# Varying a nanobody against a PemK/MazF family toxin

The target was a bacterial PemK/MazF family toxin from a type II toxin-antitoxin system: MYNEIFWAYVNFTNRSDGKRRPVLVIRQTETNYVVYRITTKYDNKSDWIKNKYLKISDWKQAGLQRLYWIDTIRPYNLPIVSTSLNYIGRLSDHDLHELMLIITKQS

The starting binder was a 120-residue nanobody: QVQLQESGGGLVQPGGSLRLSCAASGFTFRNIIMSWVRQAPGEGREWVSSIMPGSGKTYYADSVKGRFTIARDNVKNTLYLLMDSLKSDDTAVYYCARFYQAGGIGRYSWGQGTQVTVSS

The two are predicted to dock like this:
């Protein structure tokens, strides 16, 4: 089970022009990274959406610079050929276990 | 192919103890979050306990905290649940579960289960 967080640079290059997003990589196919999106956009979401977001409580240990949430509603495919990943860190055991509990309830 | 085989269930009196075992094969056991999940008659499945790979940190549902102990043996690929101070509410089928991801969706994979019955 993957617990590693990366900066994902989408739209074709490793440019530092602000088109990057933290992601949790959960698997890799031959052509795609499969990820959950990580976001700061939480407070304006409906209660139904908020129940599907995991607060990364131990964000400092994970290598993040602030509080983020994992969007567990659905995974996304990022094409390997056009996506660059830059390692951030790992979820704490606590946050990984909480992620497991949320994902298991949805299945 | 993944196989999980639970054993050690049985009939016990309230206050009694049981030790459940789960033999695992078909995956890299030491790298997986292993859990116990139970299902009482007429109810949905209830998460009971988990043990993390690597650190070995353990987690328990409030209903079993202080009474149950989860452990793993990564050499024998075996998961254990030591149950003490059993109550009638602990009556259920107990499943050994691994958490895995399929198509980006997390799931449990579990065995056939072992019956635990606590009755006077």

The site centered on a helical stretch of the target from D93 to T104, with the N-terminus and strand residues I26, R27 and Y36 nearby. The nanobody met the helical surface through I33 in CDR1, framework W47, and S50, M52, S55 and Y59 in CDR2, while CDR3 reached both helix and strands. Residues are numbered sequentially along each chain, without an antibody numbering scheme.

All structures and binding effects described here were computed; none were measured.

## Trial 1: M52I

The binder bearing M52I was predicted to engage the target less tightly than the running best, still the starting design. This CDR2 methionine had rested against target D93, L96 and H97, whereas the mutant could not be placed reliably. Isoleucine is also hydrophobic, but it branches near the backbone and may have lacked the reach and flexibility to follow that surface.

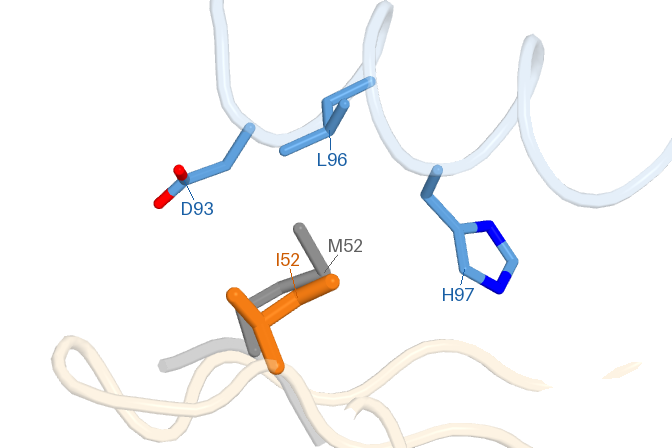
M52I, with the old side chain in gray, the new one in orange, and target D93, L96 and H97 in blue. The close-ups each come from a single predicted structure, whose polar contacts are dashed; the description keeps to bonds found in a majority of the models.

## Trial 2: S55G

With S55G in place, the modelled binder plausibly bound worse. The CDR2 serine had formed a hydrogen bond to target D93. Glycine removes the hydroxyl and loosens the backbone, and either could have mattered, but the mutant's pose was too uncertain to tell.

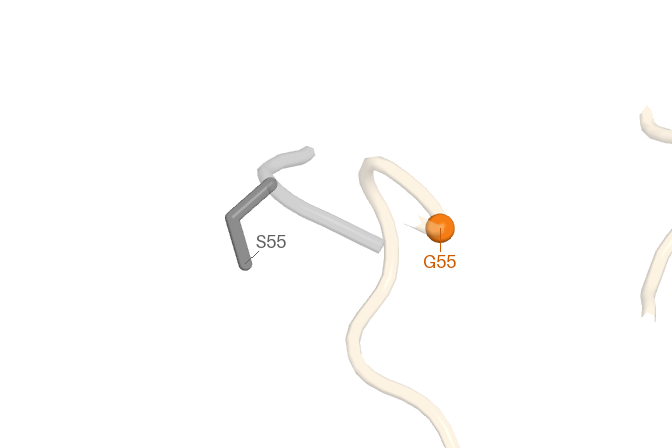
S55G, with the old binder laid onto the new pose and no target residue close enough to draw.

## Trial 3: M52K

The predicted outcome of M52K was a loss of binding. No dependable pose emerged to replace methionine's packing against target D93, L96 and H97. Lysine might in principle pair with the aspartate, but burying its charge beside the leucine could have been costly.

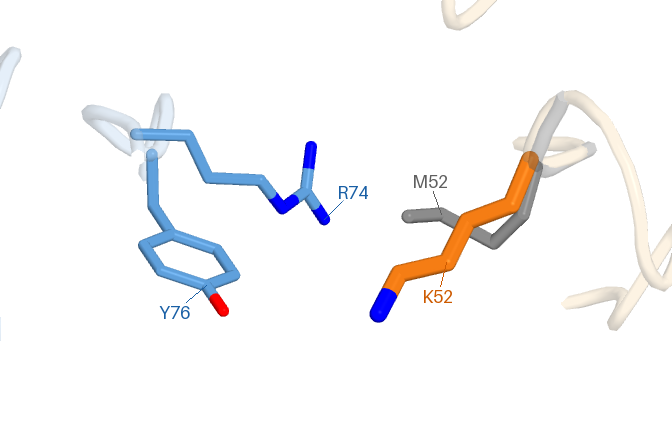
M52K, with the old binder laid onto the new pose and target R74 and Y76 drawn.

## Trial 4: I105P

For I105P, the computed verdict was a gain, making this the running best. The CDR3 isoleucine had only grazed target Y36, and proline brushed Y36, P75 and I103. Such light contacts explain little. Proline restricts the backbone, so it may have steadied a useful loop shape.

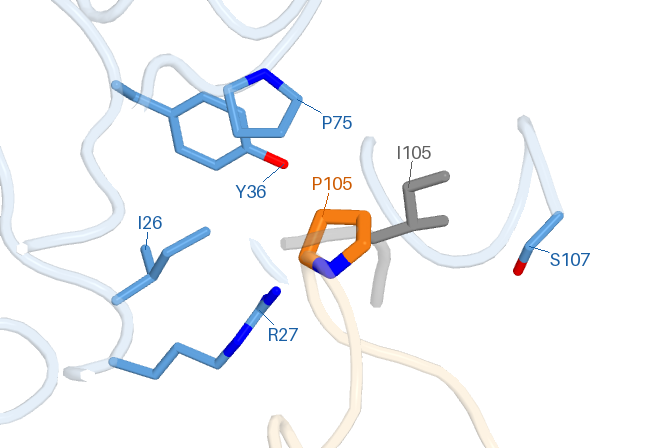
I105P with target I26, R27, Y36, P75 and S107.

## Trial 5: Y108W

In the predictions, Y108W appeared to compromise binding. The CDR3 tryptophan kept tyrosine's contacts with target M100 and T104 and added a hydrogen bond to T104, but binder F99 lost its own contact with that threonine. The larger ring may have crowded its neighbor, outweighing the new bond.

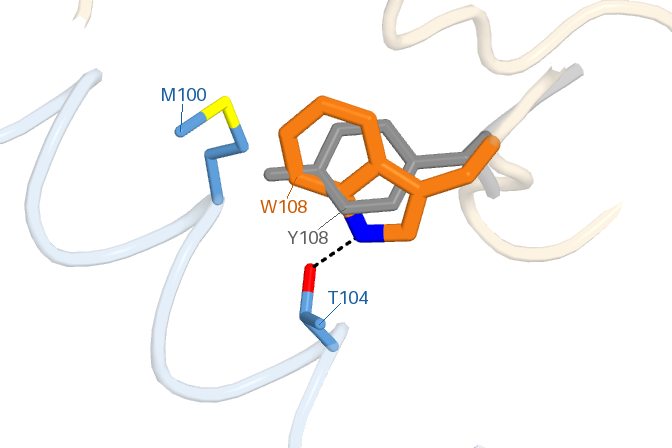
Y108W with target M100 and T104.

## Trial 6: S55H

The binder bearing S55H was expected to hold the target less tightly than the running best. Serine's hydrogen bond to target D93 disappeared, and histidine found no consistent partner. Together with S55G, this suggested that a small hydroxyl-bearing side chain suited the nearby carboxylate.

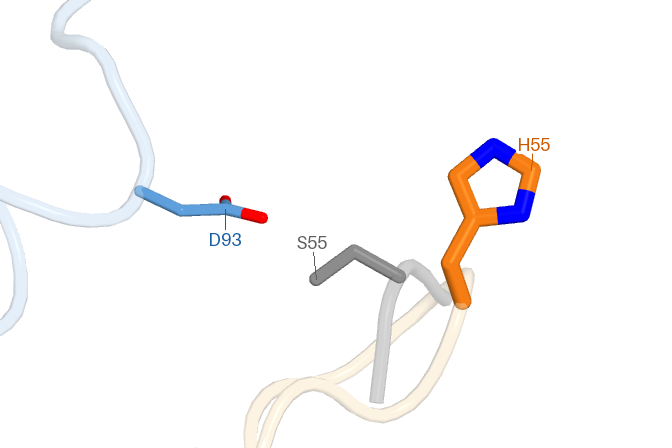
S55H with target D93.

## Trial 7: Q101T

With Q101T in place, predicted binding was about the same, and the mutation was not kept. In the running best, this CDR3 glutamine formed a hydrogen bond to target N3; threonine instead leaned against target Y2. One modest contact seemed to have replaced another.

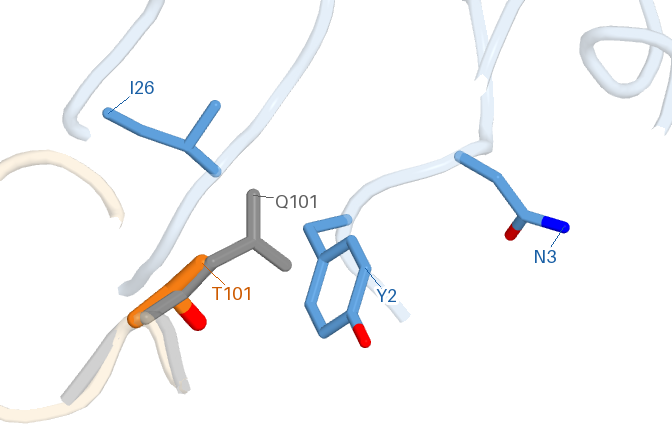
Q101T with target Y2, N3 and I26.

## Trial 8: Y59S/Q101I

The computed outcome of Y59S/Q101I was a large loss of binding, with no trustworthy pose. Binder Y59 had lain against target H94 and H97 and hydrogen-bonded to the H94 backbone, while binder Q101 had bonded to target N3. Serine lacks tyrosine's ring and reach, and isoleucine's side chain cannot form hydrogen bonds. This trial alone could not divide the blame.

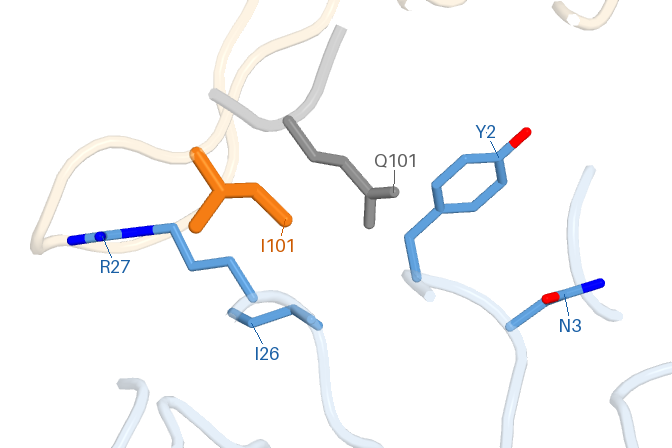
The Q101I mutation with target Y2, N3, I26 and R27.

## Trial 9: Q101D/A102S

For Q101D/A102S, the predicted verdict was a gain, and both mutations joined I105P in the running best. Binder position 101 exchanged its hydrogen bond to target N3 for packing against target Y2 and a salt bridge with target R27. Binder S102 made no lasting contact, like the alanine before it.

Elsewhere in CDR3, F99 gained contact with target Y2, and the backbones of G103 and G106 formed hydrogen bonds to target R27 and Y2, respectively. The charge pair may have drawn the loop into place, although the two mutations were not separated here.

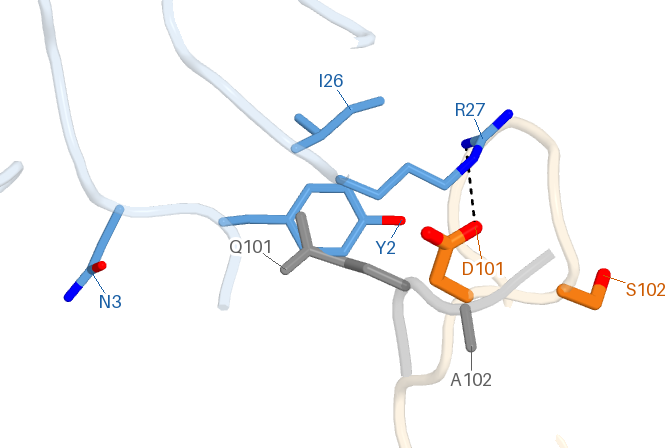
Q101D/A102S with target Y2, N3, I26 and R27.

## Trial 10: D101Q

The reversion D101Q appeared to weaken modelled binding. Glutamine settled against target I26, giving up the salt bridge to R27 and the packing on Y2. The contacts just gained by binder F99, G103 and G106 vanished too. Because binder S102 remained, this comparison isolated the aspartate's benefit.

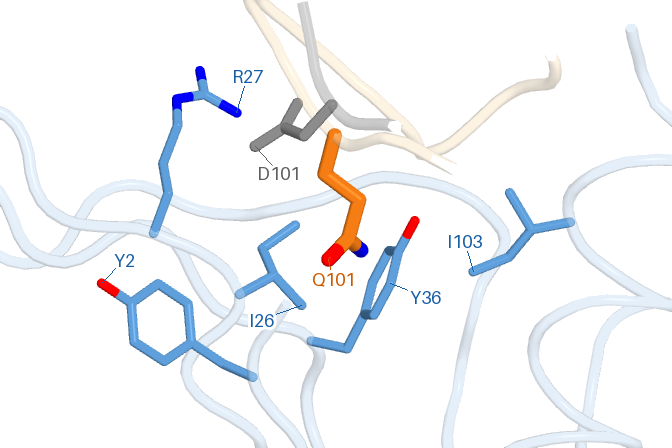
D101Q with target Y2, I26, R27, Y36 and I103.

## Trial 11: D101A

The binder bearing D101A was predicted to engage the target less tightly than the running best. Alanine still touched target Y2, but target R27 lost both the salt bridge and a hydrogen bond with the backbone of binder G104. A short side chain was apparently not enough without the negative charge.

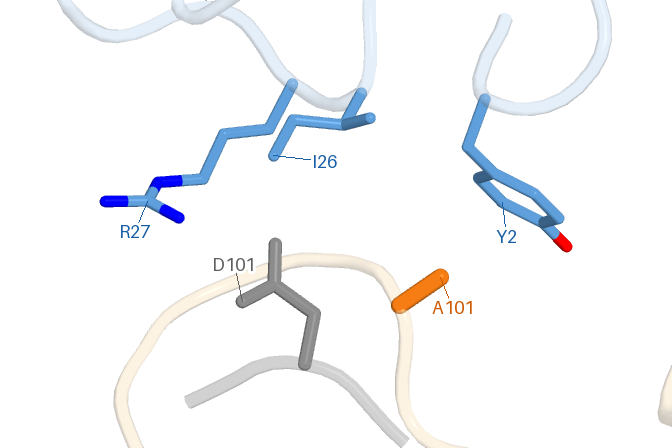
D101A with target Y2, I26 and R27.

## Trial 12: Y108L

With Y108L in place, the modelled binder plausibly bound better, and it became the running best. Leucine kept the contact with target T104 and dropped the one with M100, so the contacts alone did not explain the gain. Since leucine ranked above tyrosine and tryptophan below it, less bulk may have suited this spot.

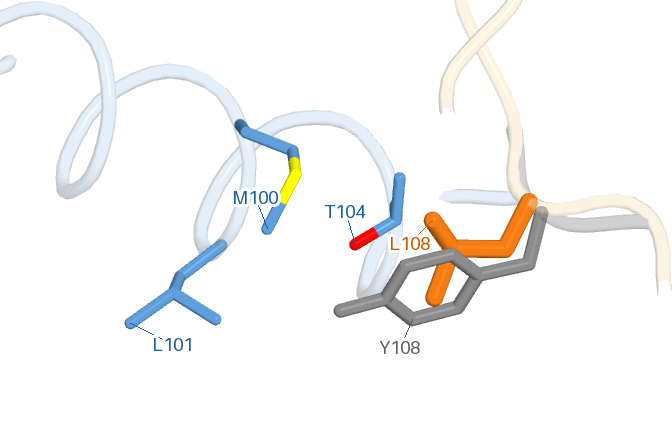
Y108L with target M100, L101 and T104.

## Trial 13: I33D

The predicted outcome of I33D was a severe loss of binding. The CDR1 isoleucine had nestled against target L96 and M100, and the mutant had no well-defined placement. A carboxylate on that hydrophobic patch would probably have to shed water without gaining a polar partner.

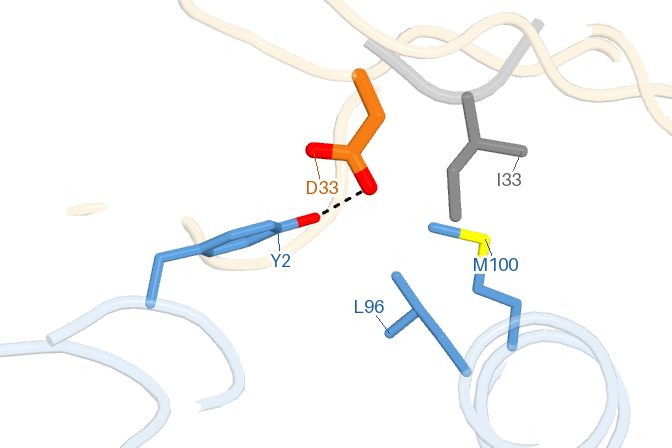
I33D with target Y2, L96 and M100.

## Trial 14: Y59T

For Y59T, the computed verdict was a large loss, and the pose became uncertain. Threonine retains a hydroxyl but was probably too short to reach the target H94 backbone or cover H94 and H97 as tyrosine had. Losing this tyrosine could therefore also have accounted for trial 8, though Q101I was never tested alone.

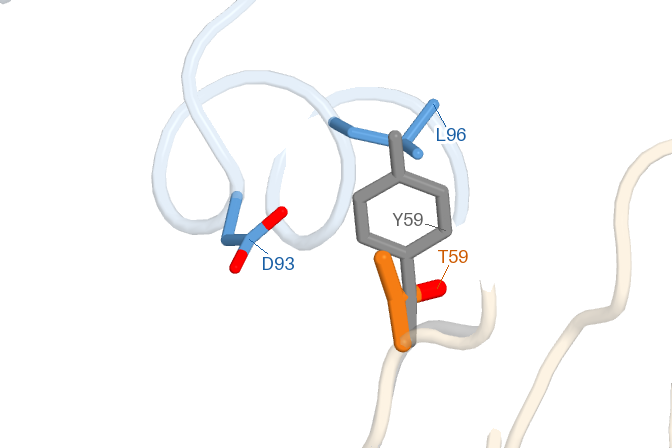
Y59T, with the old binder laid onto the new pose and target D93 and L96 drawn.

## Trial 15: S50Y/D101E

In the predictions, S50Y/D101E appeared to compromise binding badly, leaving no reliable complex. Binder S50 had sat against target H97 and hydrogen-bonded to it. Binder D101 had packed against target Y2 and R27, with a hydrogen bond to the first and a salt bridge to the second. Tyrosine may have been too bulky, or glutamate may have carried the charge too far out; their effects could not be separated.

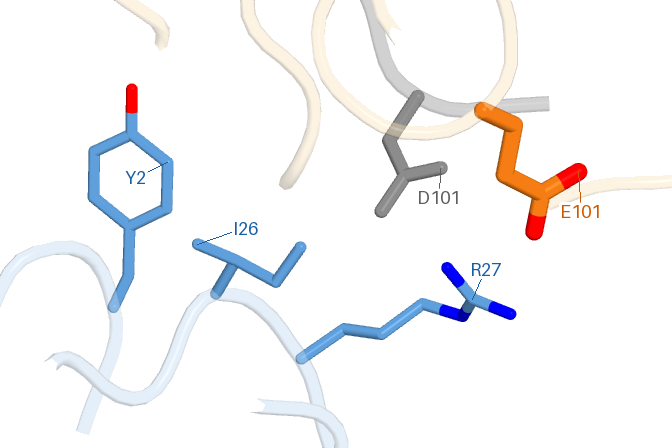
The D101E mutation with target Y2, I26 and R27.

## Trial 16: S50P

The binder bearing S50P was predicted to engage the target far less tightly than the running best, and its position could not be settled. Proline removed the hydroxyl available to target H97 and may also have distorted the backbone at the start of CDR2.

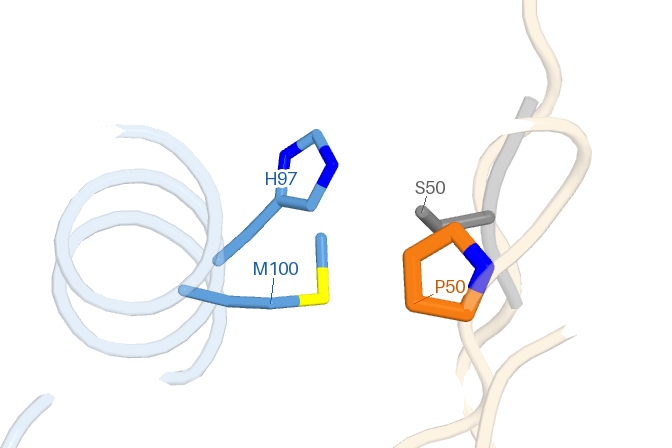
S50P with target H97 and M100.

## The best design

The overall best came from trial 12. It carried Q101D/A102S/I105P/Y108L, all in CDR3, ranked far above the start in predicted binding, and had a confidently modelled interface.

Its sequence was: QVQLQESGGGLVQPGGSLRLSCAASGFTFRNIIMSWVRQAPGEGREWVSSIMPGSGKTYYADSVKGRFTIARDNVKNTLYLLMDSLKSDDTAVYYCARFYDSGGPGRLSWGQGTQVTVSS

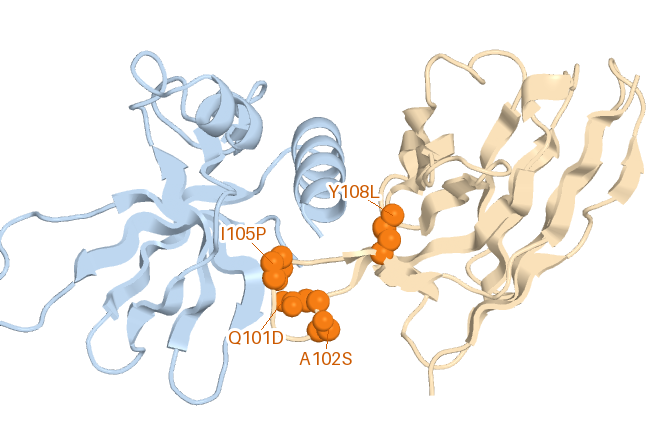
The whole final complex, with the target in pale blue, the binder in pale orange, and side chains that differ from the start as orange spheres.

## What this target wants from a binder

Along the helical surface, the predictions favored keeping hydrophobic binder I33 against target L96 and M100, and flexible, uncharged M52 against target D93, L96 and H97. They also favored small hydroxyls at binder S50 and S55, paired with target H97 and D93, and the long aromatic Y59 across target H94 and H97. Binder W47 and F99 added aromatic packing but were never varied.

In CDR3, the predictions favored aspartate at 101 to pair with target R27, accompanied by glycine backbone bonds to target R27 and Y2. They preferred proline at binder 105 and a medium-sized hydrophobic residue at 108, beside target T104. Binder S102 had no demonstrated benefit of its own.

The predictions argued most strongly against a negative charge at binder 33, a short replacement for Y59, and proline at 50. They also disfavored isoleucine or lysine at 52, glycine or histidine at 55, losing the charge at 101, and extra bulk at 108.